The target is a DUF2237 domain-containing protein.

Target sequence: MEKNVLDTELQICSNRPRTGFYRDGLCRAGDDDLGTHTVCAVVTEEFLEYTRDRGNDLISARPEYDFPGLRPGDRWCLCALRWEEARLAGKAPLIVLEATHQRTLELVDYAELIQYAWRGSLRRPE

Starting binder: NLIPGESPEQRKRRILIPVKAGIIEALKEKEERQKNGDDTKEIDKRLDELLKILFAIQDKLQPQ

A model of the two together, with the target as the first chain:
């Protein structure tokens, strides 16, 4: 059973758009996922423009990778270090803690992550 | 760099290991300096350089 950064069962990040490195809606960790796409973020226009300018175009669709292109407000499993890059620049989006895989903590301290908690993520049942 | 029989993909995967380790080390050093009120400009520059290298390699191996 995979766990989130709150040490509970990993929740679905998004099925619409369908996210996750494995496109199963979960920000699962896997050895074959070199980018560590474990951070469930609610992307913003500011983040999307920033990360595009850094060479990470998340706005354009890439059908060959089953990637739909993102719009502000979409939830998406981000590469953990791309999220961290944005955080260092003051551009990081808020994150859904219950849907963010606990292996994110190998790269980012919990104290930093909690500061970006999406509203209602701390105890949101569904 | 020079491992006989290594494919370009295998070389890129191998290089990622020390690059990621360098980023983790730099993040830890930055946290320590921030706790002490110390300047982090040198660390921030090193992080920026390492992240650029990491993503250049990752983008060639896997989609974002």

All structures and outcomes here are computed predictions, untested by experiment.

The first mutant changes binder Leu61 to Phe and Gln64 to Ile, which seems to hurt predicted binding. Ile64 settles against target Arg62, Phe67 and Trp76, but Phe61 gives up the leucine's contact with target Leu34. Binder Gln62 also loses its hydrogen bonds to the target backbone, and these losses may outweigh the new packing. The starting design remains the baseline.

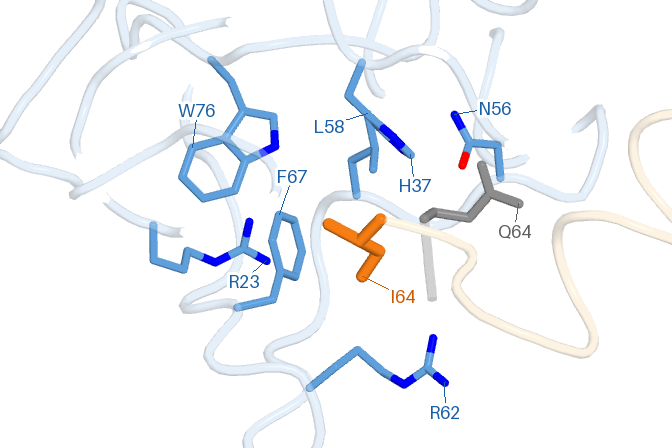
Gln64 to Ile near target Arg62, Phe67 and Trp76, with the old side chain gray, the new one orange and target residues blue. Here and below, any dashes link polar atoms that lie close in one sampled model; the text goes by what most predictions agree on, which may be fewer bonds.

Against the baseline, Ile23 to Phe with Gln62 to Trp is predicted to bind far more weakly. Binder Gln62 hydrogen-bonds to the backbone of target Asp32 and Leu34, which tryptophan is unlikely to reproduce. The mutant cannot be placed reliably, however, so neither edit can be singled out.

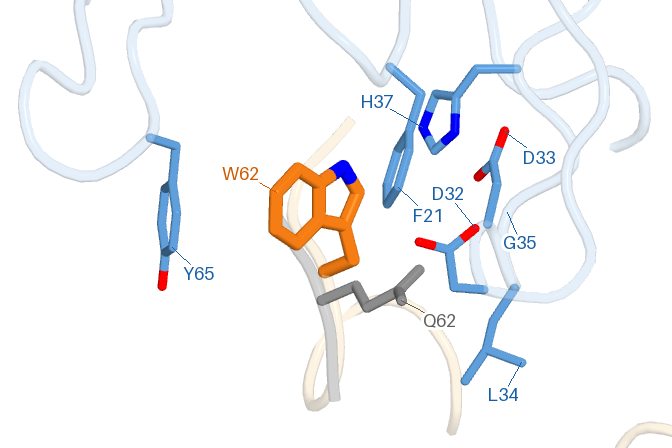
Gln62 to Trp near target Phe21, Asp32 and Leu34.

With Ile23 to Trp and Glu31 to Gly, affinity is expected to fall sharply. Ile23 only grazes target Leu81, and Glu31 sits near the like-charged target Asp109. No dependable binding arrangement emerges; the bulky ring might crowd the interface, or glycine might loosen the first helix.

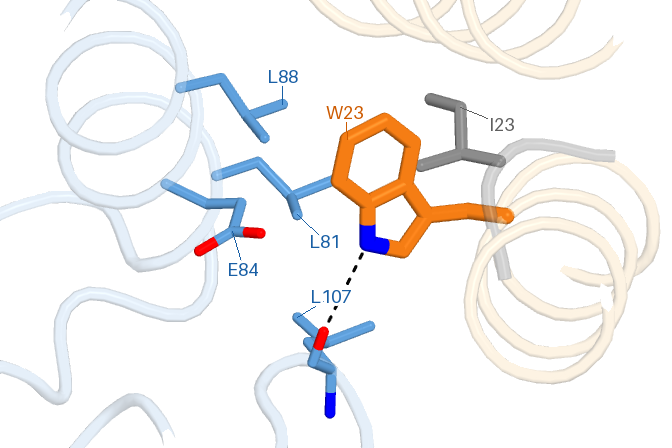
Ile23 to Trp near target Leu81, Glu84 and Leu107.

Lys30 to Arg, in the first helix, seems to help predicted binding greatly. Both side chains are positive and rest against target Leu88, so the contacts do not explain the gain. Arg30 joins the baseline.

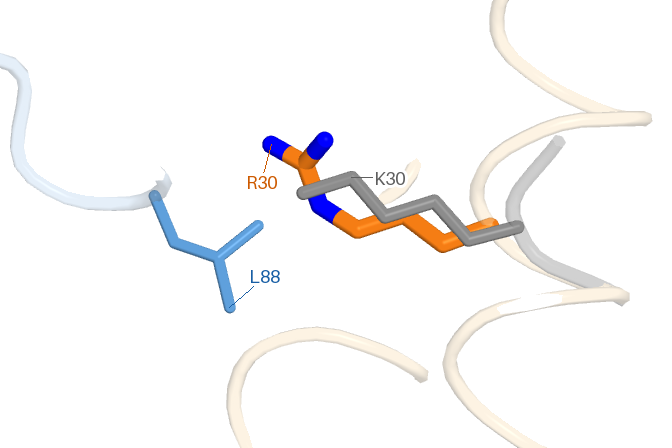
Lys30 to Arg beside target Leu88.

Compared with this baseline, Leu51 to Val is modelled as a far weaker binder. Leu51, in the second helix, lies against target Glu85, while the mutant's placement is uncertain. Valine may be too short to reach, and its branched shape suits helices less well.

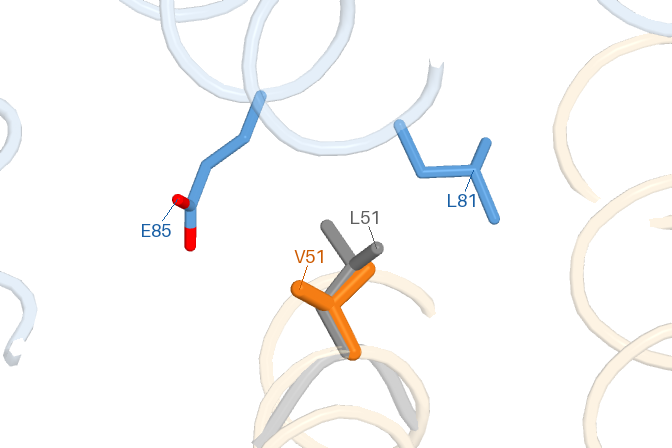
Leu51 to Val, overlaid on the earlier pose, near target Leu81 and Glu85.

With Leu51 to Phe and Gln64 to Phe, predicted affinity rises. Phe51 extends the contact with target Glu85 to Glu84 and Leu88. At the binder's tail, Phe64 replaces glancing contacts with packing against target Arg62, Tyr65 and Phe67, and binder Asp59 regains its salt bridge to target Arg82. Either ring could help by covering more surface, and both are carried forward.

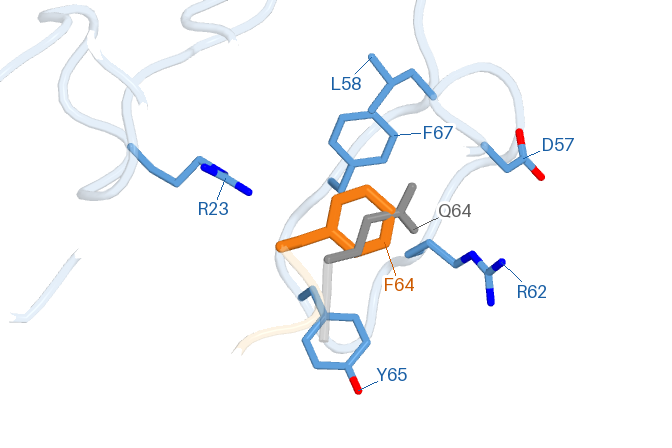
Gln64 to Phe near target Arg62, Tyr65 and Phe67.

Arg30 to Ala with Asp59 to Glu appears to hurt modelled binding badly. Ala30 no longer holds target Leu88, and Glu59 trades the salt bridge with target Arg82 for a backbone hydrogen bond with target Tyr65. The binder shifts position, and either lost contact could be responsible.

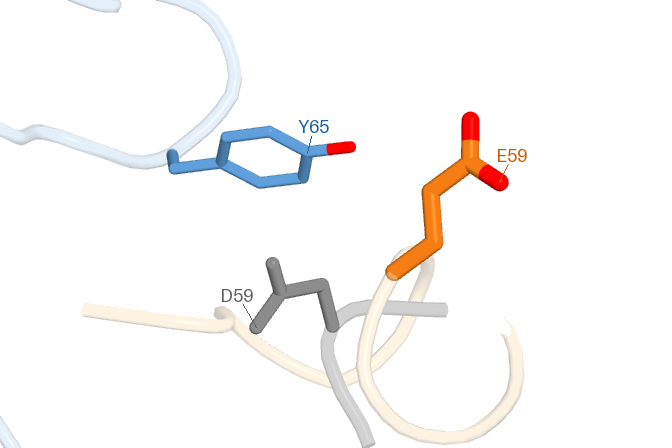
Asp59 to Glu near target Tyr65, with the old binder overlaid on the new pose.

Relative to the baseline, Lys20 to Arg with Leu54 to Tyr gives much weaker computed binding. Arg20 leaves the backbone of target Leu34 to hydrogen-bond with target Thr36 and touch Leu107. Tyr54 takes up a bond to that backbone while staying against target Leu81. A larger, more polar residue may fit poorly here, though the edits cannot be separated.

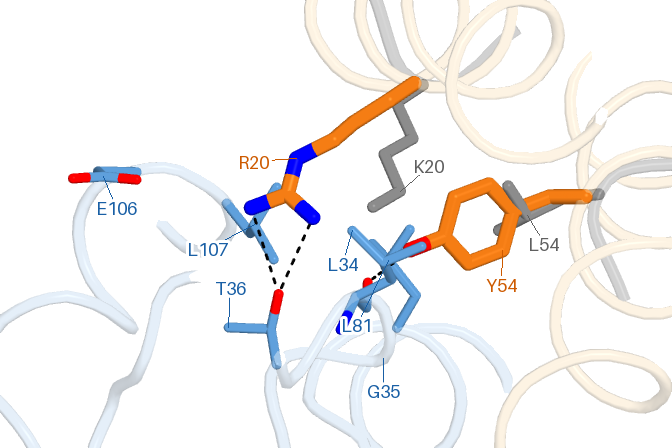
Lys20 to Arg and Leu54 to Tyr near target Leu34, Thr36, Leu81 and Leu107.

After Leu16 to His and Leu27 to Lys, affinity is expected to decrease. His16 makes fuller contact with target Leu34. Lys27 gains a salt bridge to target Glu84 and a hydrogen bond to the backbone of target Leu107, but leaves target Leu88. Binder Arg13, Lys20 and Gln58 all lose their hold on target Leu34, which the new polar bonds may not repay.

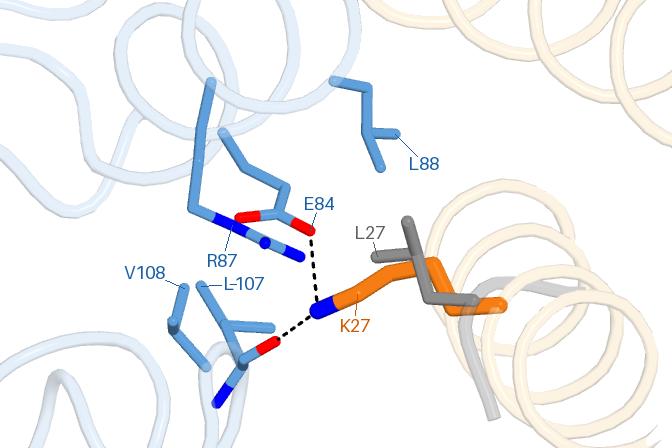
Leu27 to Lys near target Glu84, Leu88 and Leu107.

Reverting Arg30 to Lys seems to harm predicted binding. The lysine now only brushes target Leu88. Arginine's broad, flat end may cover that leucine better, consistent with the earlier gain at this position.

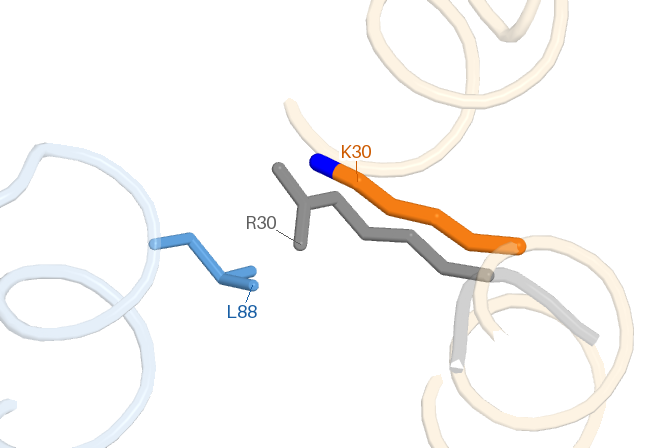
Arg30 to Lys beside target Leu88.

Set against the baseline, Leu27 to Phe with Leu54 to Tyr is predicted to bind far more weakly. Phe27 keeps the contacts with target Glu84 and Leu88. Tyr54 again bonds to the backbone of target Leu34 as binder Lys20 lets go, suggesting that the two compete, although either ring could carry the cost.

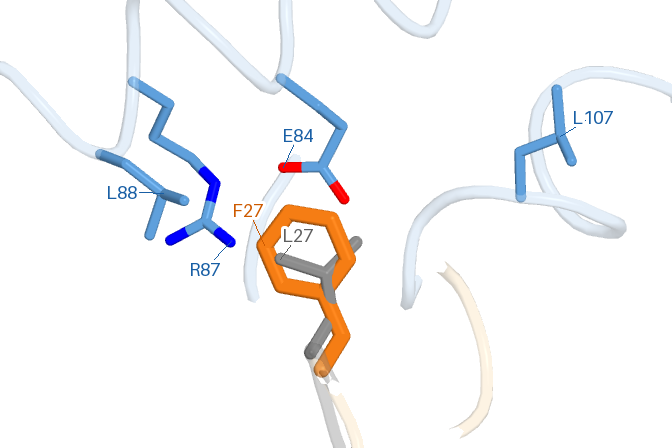
Leu27 to Phe near target Glu84 and Leu88.

With Ile3 to Leu and Phe64 to Asn, computed affinity stays about the same. Binder position 3 has no lasting target contact either way. Asn64 keeps target Tyr65 but loses Arg62 and Phe67, and the salt bridge from binder Asp59 disappears, so neither that bridge nor the terminal ring looks essential. The baseline keeps Ile3 and Phe64.

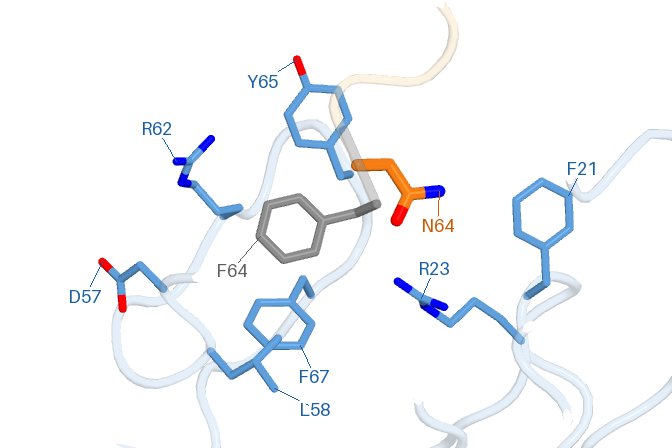
Phe64 to Asn near target Arg62, Tyr65 and Phe67.

Gln58 to Arg, in the second helix, seems very damaging to predicted binding. Glutamine lies against target Leu34, whereas arginine hydrogen-bonds to target His37 and Asn56. The binder moves, breaking its Asp59 salt bridge and the bond from its Gln62 to target Asp32. Accommodating the longer side chain probably disturbs the surrounding fit.

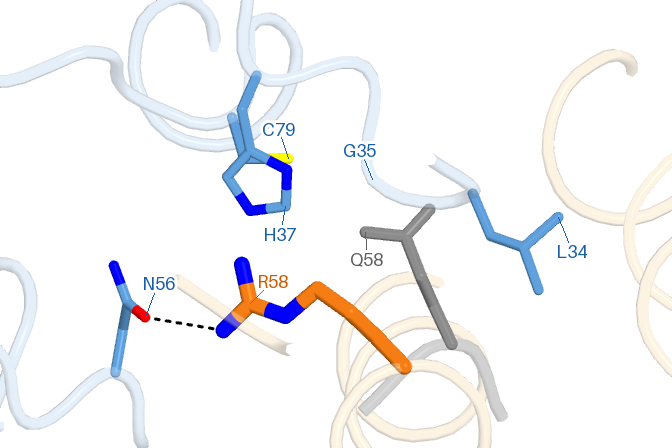
Gln58 to Arg near target Leu34, His37 and Asn56.

Next to the baseline, Leu27 to Tyr is a much weaker binder in the prediction. Both residues touch target Glu84 and Leu88, so the contacts offer no explanation. Together with the lysine and phenylalanine mutants, this suggests a preference for a compact, nonpolar side chain.

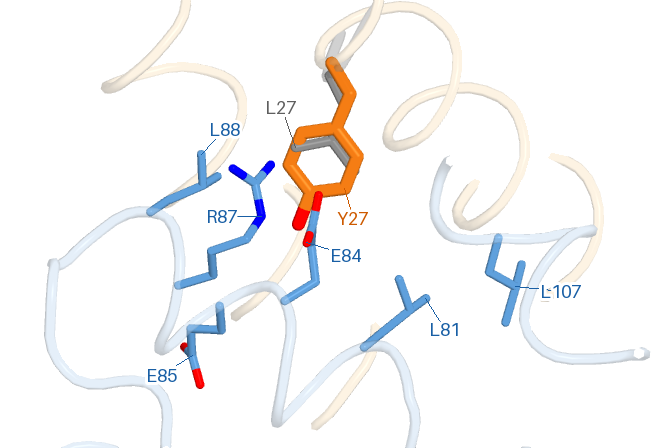
Leu27 to Tyr near target Glu84, Arg87 and Leu88.

Given Leu27 to Lys and Leu54 to Tyr, modelled affinity drops steeply. Lys27 again pairs with target Glu84, but also approaches the positive target Arg87. Tyr54 replaces binder Lys20 at the backbone of target Leu34, and binder positions 27 and 30 both lose target Leu88. Repulsion and lost packing may each contribute.

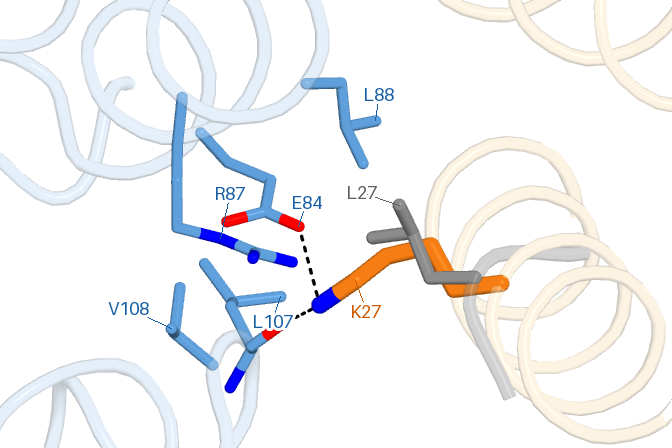
Leu27 to Lys near target Glu84, Arg87 and Leu107.

Leu54 to Tyr with Gln62 to His appears to hurt computed binding severely. His62 keeps target Phe21 but loses the glutamine's bonds to the backbone of target Asp32 and Leu34, while Tyr54 again takes over from binder Lys20. Every mutant containing Tyr54 fares far worse, which makes it suspect, though it is never tested alone.

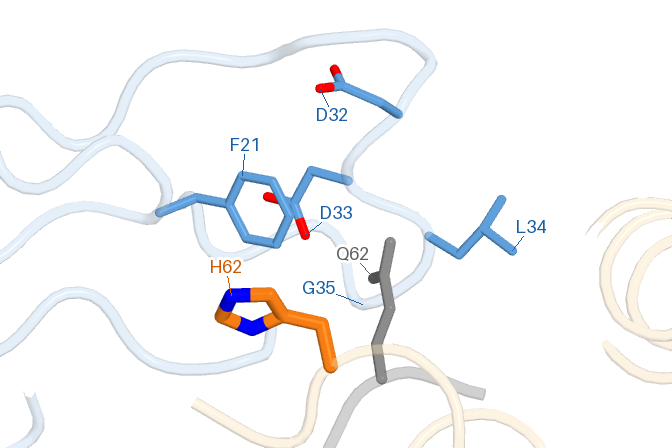
Gln62 to His near target Phe21, Asp32 and Leu34.

With Ile24 to Val and Arg30 to Tyr, affinity is predicted to decline. Val24 still touches target Leu107 and Tyr30 still touches target Leu88, while binder Glu31 exchanges its proximity to target Asp109 for a salt bridge with target Arg87. These contacts do not account for the loss.

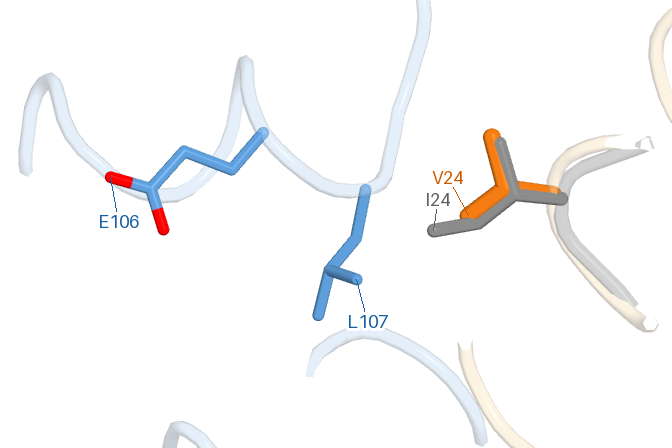
Ile24 to Val near target Glu106 and Leu107.

The best design overall carries Lys30 to Arg, Leu51 to Phe and Gln64 to Phe. It is predicted to bind far better than the starting binder, and its interface is modelled with confidence.

Final binder: NLIPGESPEQRKRRILIPVKAGIIEALKEREERQKNGDDTKEIDKRLDELFKILFAIQDKLQPF

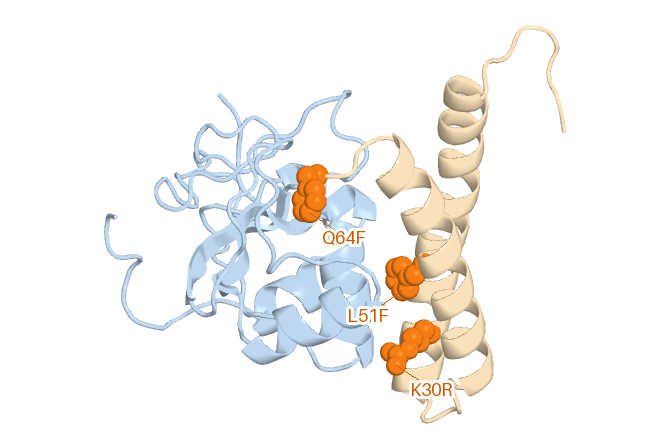
The final complex, with the target pale blue, the binder pale orange and the edited side chains as orange spheres.

The predictions favor a binder whose two helices cover target Leu81, Glu84, Glu85 and Leu88. Single edits give the firmest guidance: arginine over lysine at binder position 30, leucine over tyrosine at 27, and leucine over valine at 51. Phenylalanine also suits position 51, though its gain comes paired with another edit. Binder Ile23, Leu54 and Phe55 supply nonpolar cover for target Leu81, as binder Ile24 does for target Leu107.

They also favor preserving the grip on the target loop around Leu34, with packing from binder Arg13, Gln58 and Leu61 and hydrogen bonds to its backbone from binder Lys20 and Gln62. Binder position 64 appears more tolerant, accepting phenylalanine or asparagine. The edits to avoid are arginine at 58, tyrosine at 27 and valine at 51 and, on the weaker evidence of paired edits, aromatic rings at 23, 54, 61 and 62. New hydrogen bonds and salt bridges repeatedly fail to improve predicted binding when existing contacts with target Leu34 or Leu88 are lost along the way.